Nanobody variants against a glyoxalase/bleomycin resistance/dioxygenase family protein

The target was a glyoxalase/bleomycin resistance/dioxygenase family protein from Pseudomonadota.

Target sequence: MNLNTARVFVRDIAQARRFYAEAVGLAPHAQDLAHGWCVFNAGNCELVVEAVPADAPGDDQALVGRFTGLSFRVPDIHVAHQDLKARGVVFTAPPQRQFWGGTLATFRDPDGNEFQIVQRD

Starting nanobody (VHH), numbered sequentially along the chain: DVQLVESGGGLVQPGGSLRLSCAASGFTYGFRVMGWFRQAPGKEREFIGAIDYILRFTYYADSEQGRFTISRDNSKNTLYLQMNSLRPEDTAVYYCAIRRLSSRGYKRPSDYAYWGQGTLVTVSS

All structures, and whether each change raised or lowered binding, were computational predictions that were not tested by measurement.

The CDR1 replacement T28L was disfavored by the calculation, so the starting design remained the parent. T28 had only grazed target A34. The mutant could not be placed reliably on the target, and so slight a contact did not explain the loss.

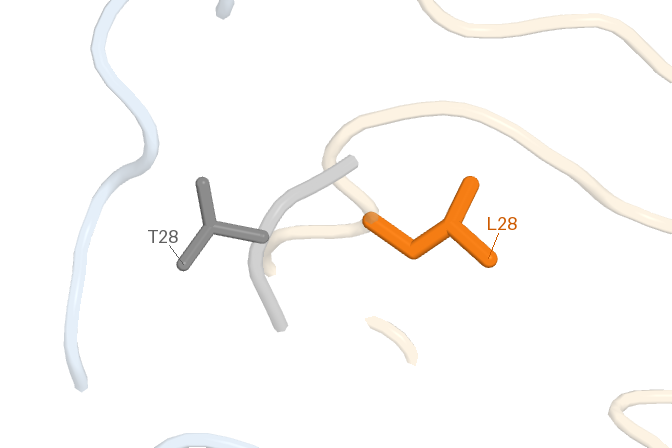
T28L laid onto the parent's pose, with the old side chain gray and the new one orange; target residues, otherwise blue, are too distant to be drawn. These views use one predicted model apiece and draw its polar contacts as dashes; only those that persist from model to model count as bonds in the text.

A mutant combining F27G in CDR1 with S102T in CDR3 was expected to be a weaker binder. F27 had no consistent target contact, whereas S102 lay against target D59 and hydrogen-bonded to D60. No reliable pose emerged. An added methyl group may have crowded that site, or glycine may have loosened CDR1.

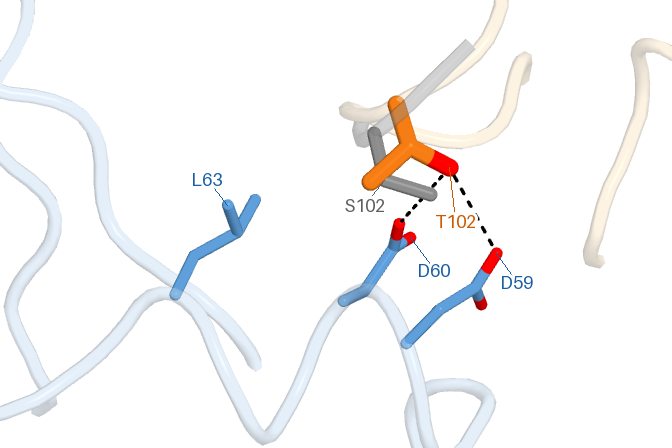
S102T with target D59, D60 and L63.

The calculation also disfavored G30F in CDR1 paired with R100H in CDR3. G30 had lightly contacted target A34 and H35, and R100 had brushed target P57 and D60. The mutant's placement was uncertain, and these marginal contacts offered no clear cause.

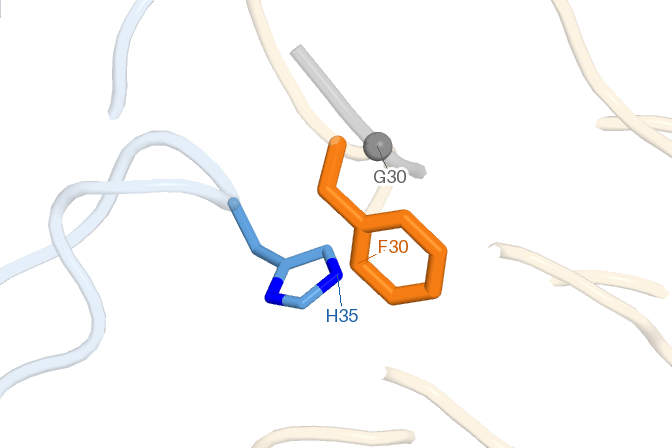
G30F with target H35.

I54V in CDR2, together with S102R, was expected to weaken binding. I54 had rested against target W37 and E50. Although no dependable complex was modelled, valine may have reached them less well, or arginine may have been too large for serine's place beside target D60 despite its complementary charge.

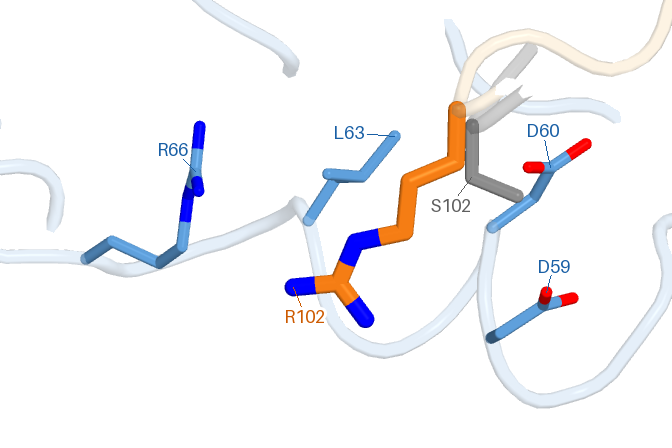
S102R with target D59, D60, L63 and R66.

The CDR3 pair R100K and Y114R was favored, and this mutant became the parent. Where R100 had made only glancing contact, K100 lay against target P57 and formed a salt bridge with D59. R114 kept the tyrosine's hydrogen bond to the backbone of target D55 and added packing and a salt bridge there. Better charge pairing with this acidic stretch probably helped, although the two contributions could not be separated.

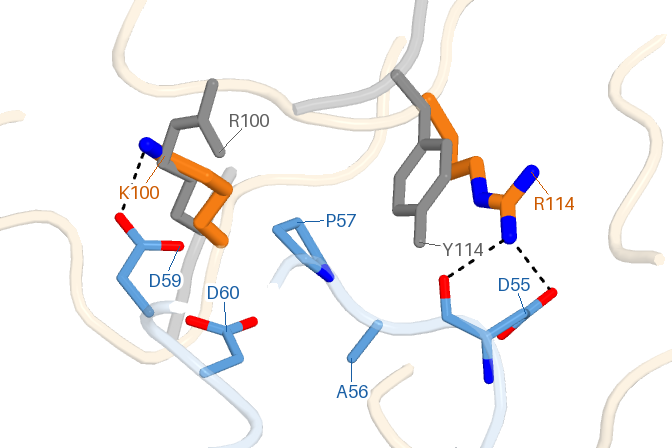
Y114R and R100K with target D55, P57 and D59.

With Y29H in CDR1 and L101D in CDR3, the nanobody was expected to be a far weaker binder. Y29 had contacted target I13, G36, A51 and P53, while L101 had sat against target F9, V52 and D60. The new pose was unresolved, but both replacements reduced nonpolar surface, and aspartate may have been repelled by target D60.

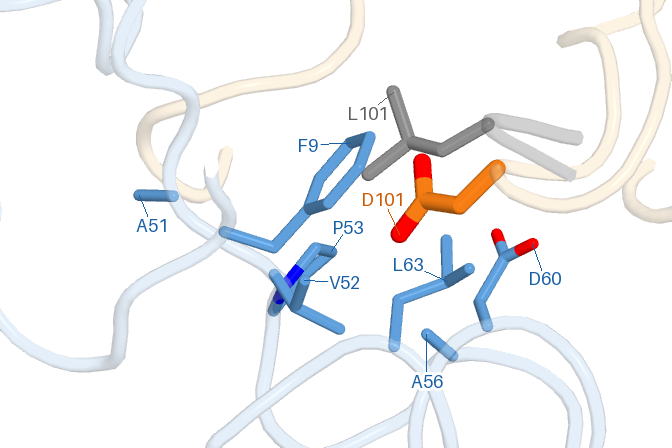
L101D laid onto the parent's pose, with target F9, V52, D60 and L63.

L101T with S102L was strongly disfavored. In the parent, both positions hydrogen-bonded to target D60 through their backbones, and the serine hydroxyl bonded to it as well. Leucine cannot supply that side-chain bond, a plausible cost, though the mutant gave no trustworthy pose.

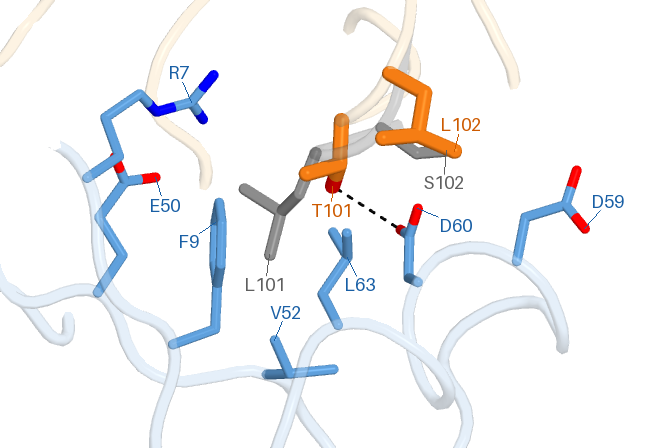
L101T and S102L with target F9, V52, D59 and D60.

The CDR1 mutant F31M was expected to be a stronger binder and was carried forward. F31 had skimmed target H35, and methionine made no lasting target contact. Elsewhere, binder T28 gained a hydrogen bond to the backbone of target A34, while binder L101 lost its backbone bond to target R7. The benefit may have come indirectly, through an adjustment of CDR1.

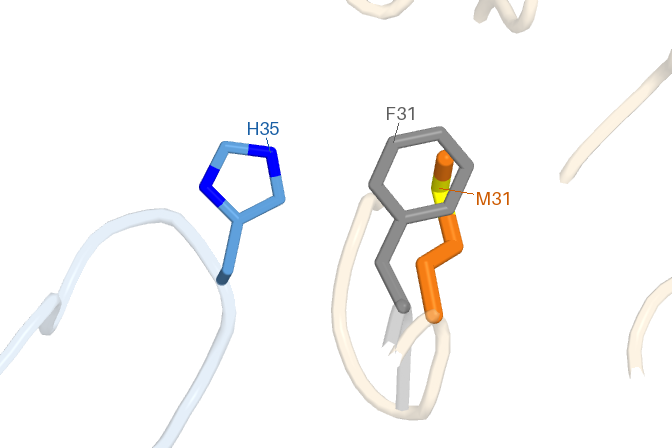
F31M with target H35.

R114L was heavily disfavored by the calculation. Arginine had packed against target D55 and formed a salt bridge with it, whereas leucine found no stable partner. Binder Y29 also exchanged contacts with target I13 and G36 for A56. This single replacement suggested that a positive charge facing D55 mattered.

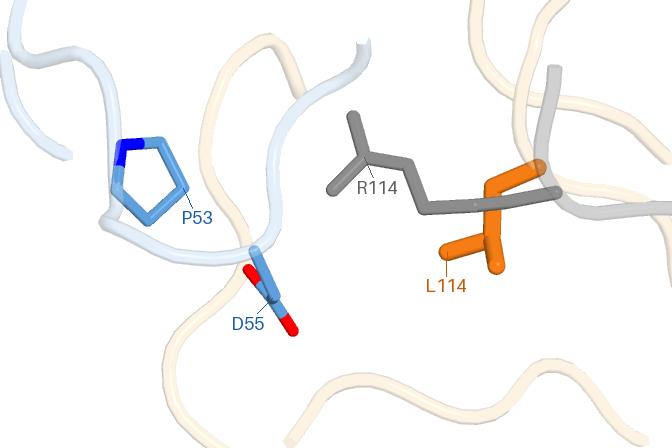
R114L with target P53 and D55.

The calculation favored L101Q, which entered the parent. Glutamine gave up leucine's packing against target F9 and D60 but retained the V52 contact and the backbone bond to D60. It added hydrogen bonds to target E50 and the A51 backbone, and its own backbone bonded to target R7. The site apparently rewarded a neutral side chain long enough to reach polar partners.

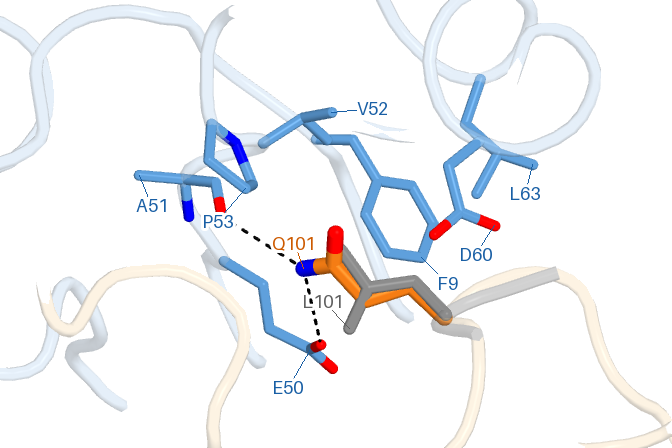
L101Q with target F9, E50, A51, V52 and D60.

Q101P was expected to give a weaker binder. Proline lay against target F9, D60 and L63 but made none of glutamine's hydrogen bonds, consistent with its lack of both a polar side chain and a backbone NH. The pose shifted, and binder T28 lost its hold on target A34 and H35.

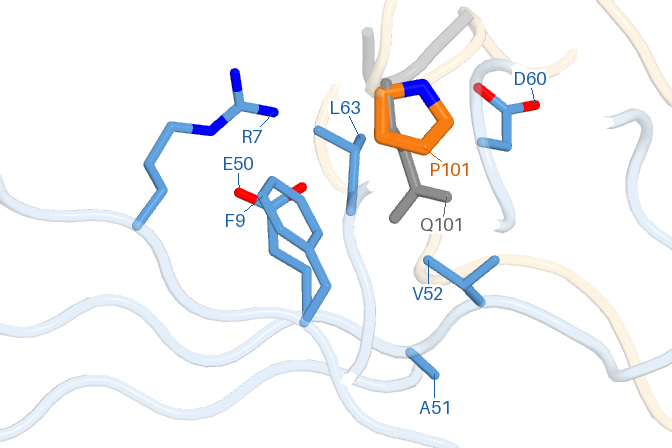
Q101P with target F9, E50, D60 and L63.

The combination of G30M and I54L was disfavored. M30 gained packing and a backbone hydrogen bond with target H35, and L54 kept isoleucine's contact with target W37. However, binder T28 lost its contacts with target A34 and H35, and binder D1 its packing against target D55, which may have outweighed the gains.

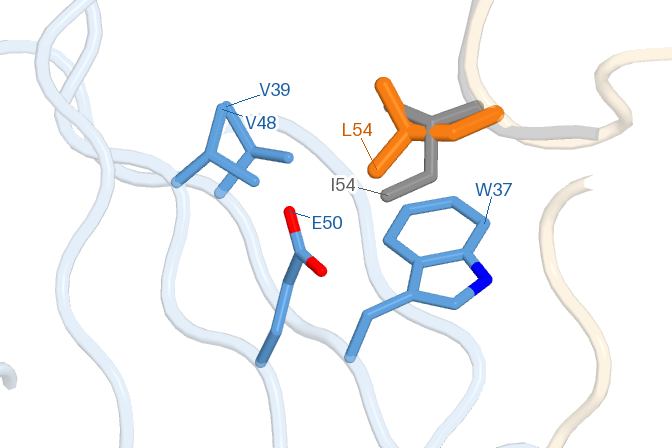
I54L with target W37, V39, V48 and E50.

Restoring two starting residues through K100R and R114Y was expected to make a much weaker binder. R100 still touched target P57, and Y114 hydrogen-bonded to target D55 and the A56 backbone, but the salt bridges to D55 and D59 were gone. Neutral hydrogen bonds seemed a poor substitute, and arginine at position 100 did not reproduce lysine's pairing despite sharing its charge.

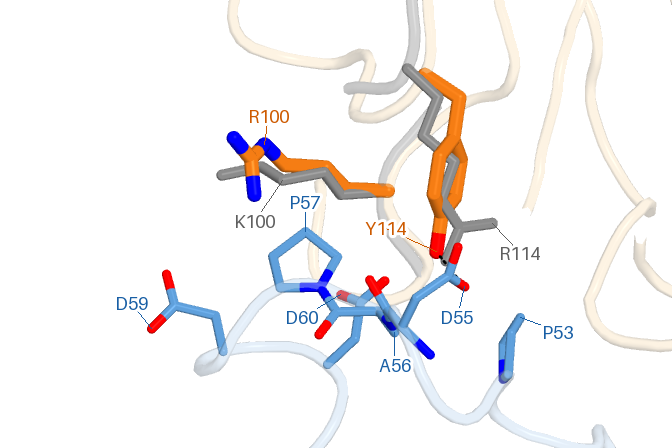
R114Y and K100R with target D55, A56, P57 and D59.

The calculation strongly disfavored Q101I. Isoleucine contacted target F9, V52, D60 and L63 and kept the backbone bond to D60, but lost the bonds to R7, E50 and A51. Binder K100 also lost its salt bridge with target D59. Since leucine had allowed that bridge, branching close to the backbone may have disturbed the loop.

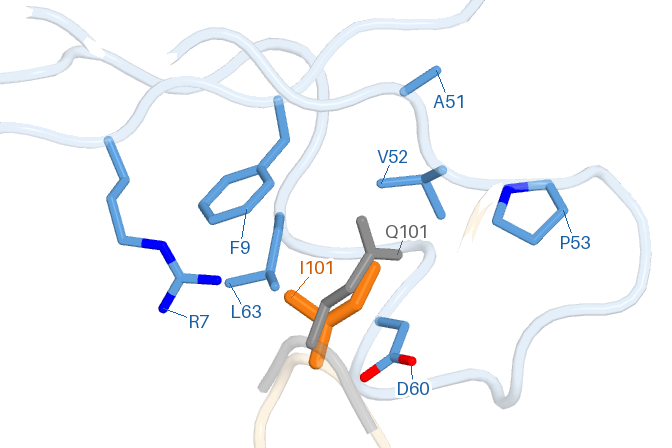
Q101I with target F9, V52, D60 and L63.

F27E in CDR1 with Y53V in CDR2 was expected to produce a stronger binder, and both were kept. Unlike phenylalanine, E27 settled against target P53. V53 only grazed target W37, giving up tyrosine's hydrogen bond to target D32 and its packing with D32, H35 and W37. These contacts did not readily explain the gain, and neither replacement could be credited alone.

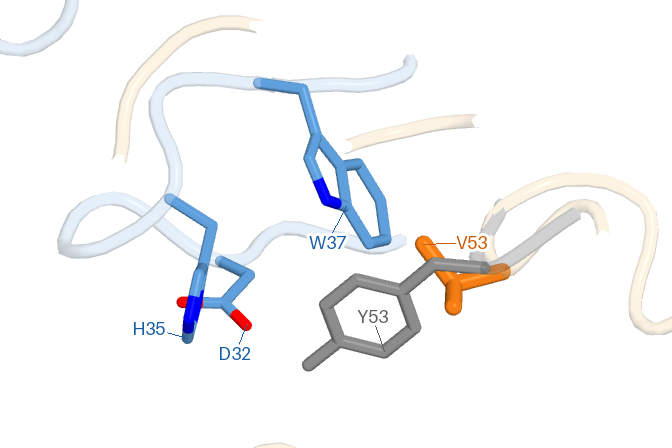
Y53V with target D32, H35 and W37.

I54Y was disfavored relative to this new parent. Tyrosine preserved the contact with target W37, reached V39 and hydrogen-bonded to E46. Binder R72 gained a bond to target H35, while binder Y29 lost its packing there. The added contacts brought no benefit, for reasons that remained unclear.

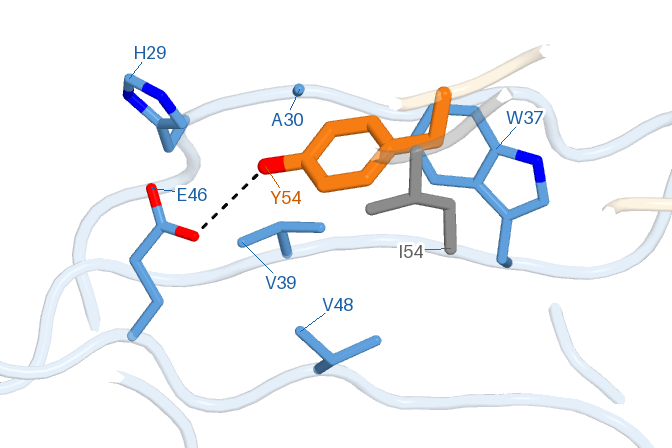
I54Y with target W37, V39 and E46.

A mutant carrying Y29V and K100L was expected to bind more weakly. The smaller V29 retained target G36, A51 and P53 but no longer reached I13 or H35. L100 rested against target P57 and D60 without lysine's salt bridge to D59. Either loss could have been responsible.

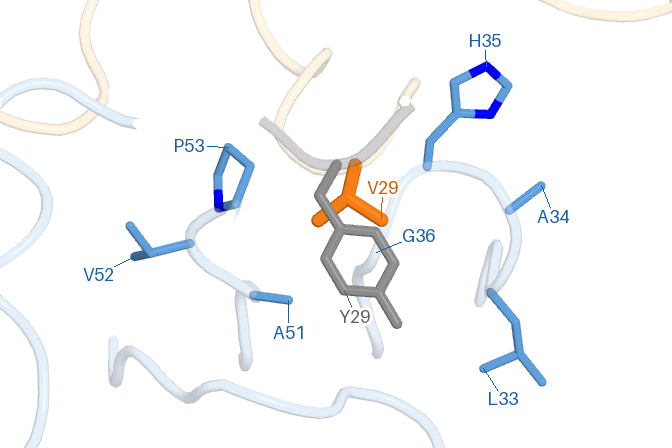
Y29V with target H35, G36, A51 and P53.

Q101P combined with S102R was strongly disfavored by the calculation. The parent residues had together hydrogen-bonded to target R7, E50, A51 and D60. No reliable pose was obtained, but proline and a bulky arginine probably disrupted this network.

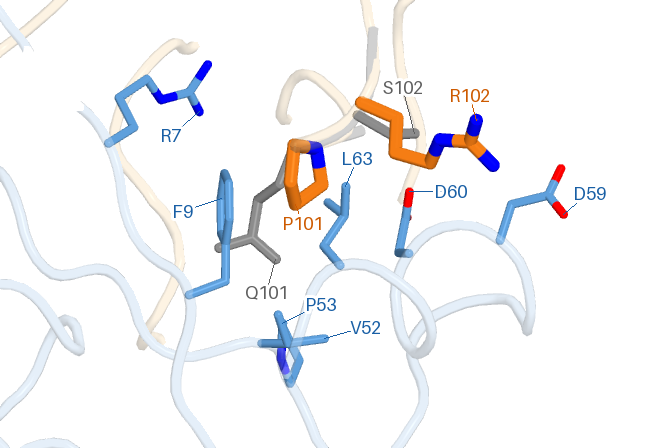
Q101P and S102R with target R7, V52, D59 and D60.

The best design overall carried F27E, F31M, Y53V, R100K, L101Q and Y114R, and was expected to be a far stronger binder than the starting nanobody.

Its sequence: DVQLVESGGGLVQPGGSLRLSCAASGETYGMRVMGWFRQAPGKEREFIGAIDVILRFTYYADSEQGRFTISRDNSKNTLYLQMNSLRPEDTAVYYCAIRKQSSRGYKRPSDYARWGQGTLVTVSS

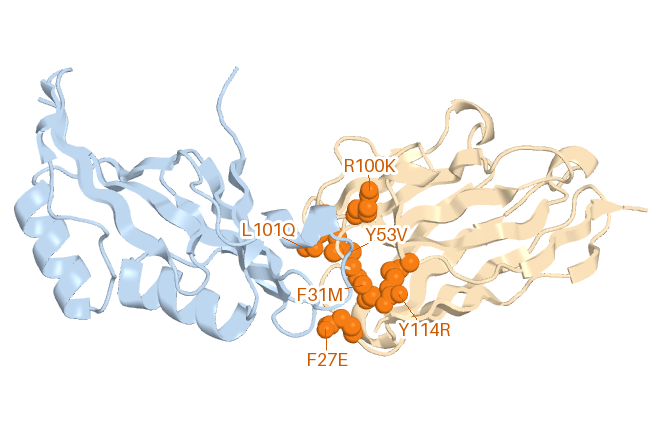
The whole final complex, with the target pale blue, the binder pale orange and side chains that differ from the start as orange spheres.

Taken together, the predictions favored a binder whose CDR3 matched the acidic target stretch from D55 to D60. This meant arginine at 114 facing target D55, lysine at 100 facing target D59, and glutamine at 101 bonding to target E50 and A51. A small serine at 102 bonded to target D60, although its alternatives were tested only alongside other replacements. Outside CDR3, the preferred design kept a broad aromatic contact at Y29, isoleucine at 54 against target W37, T28 and G30 beside the target's A34–H35 loop, and a salt bridge from R32 to target E50. Binder positions 27, 31 and 53 did not need aromatic rings. The predictions argued against removing the CDR3 salt bridges, placing proline or isoleucine at 101 or tyrosine at 54 and, less certainly, enlarging residue 30 or 102.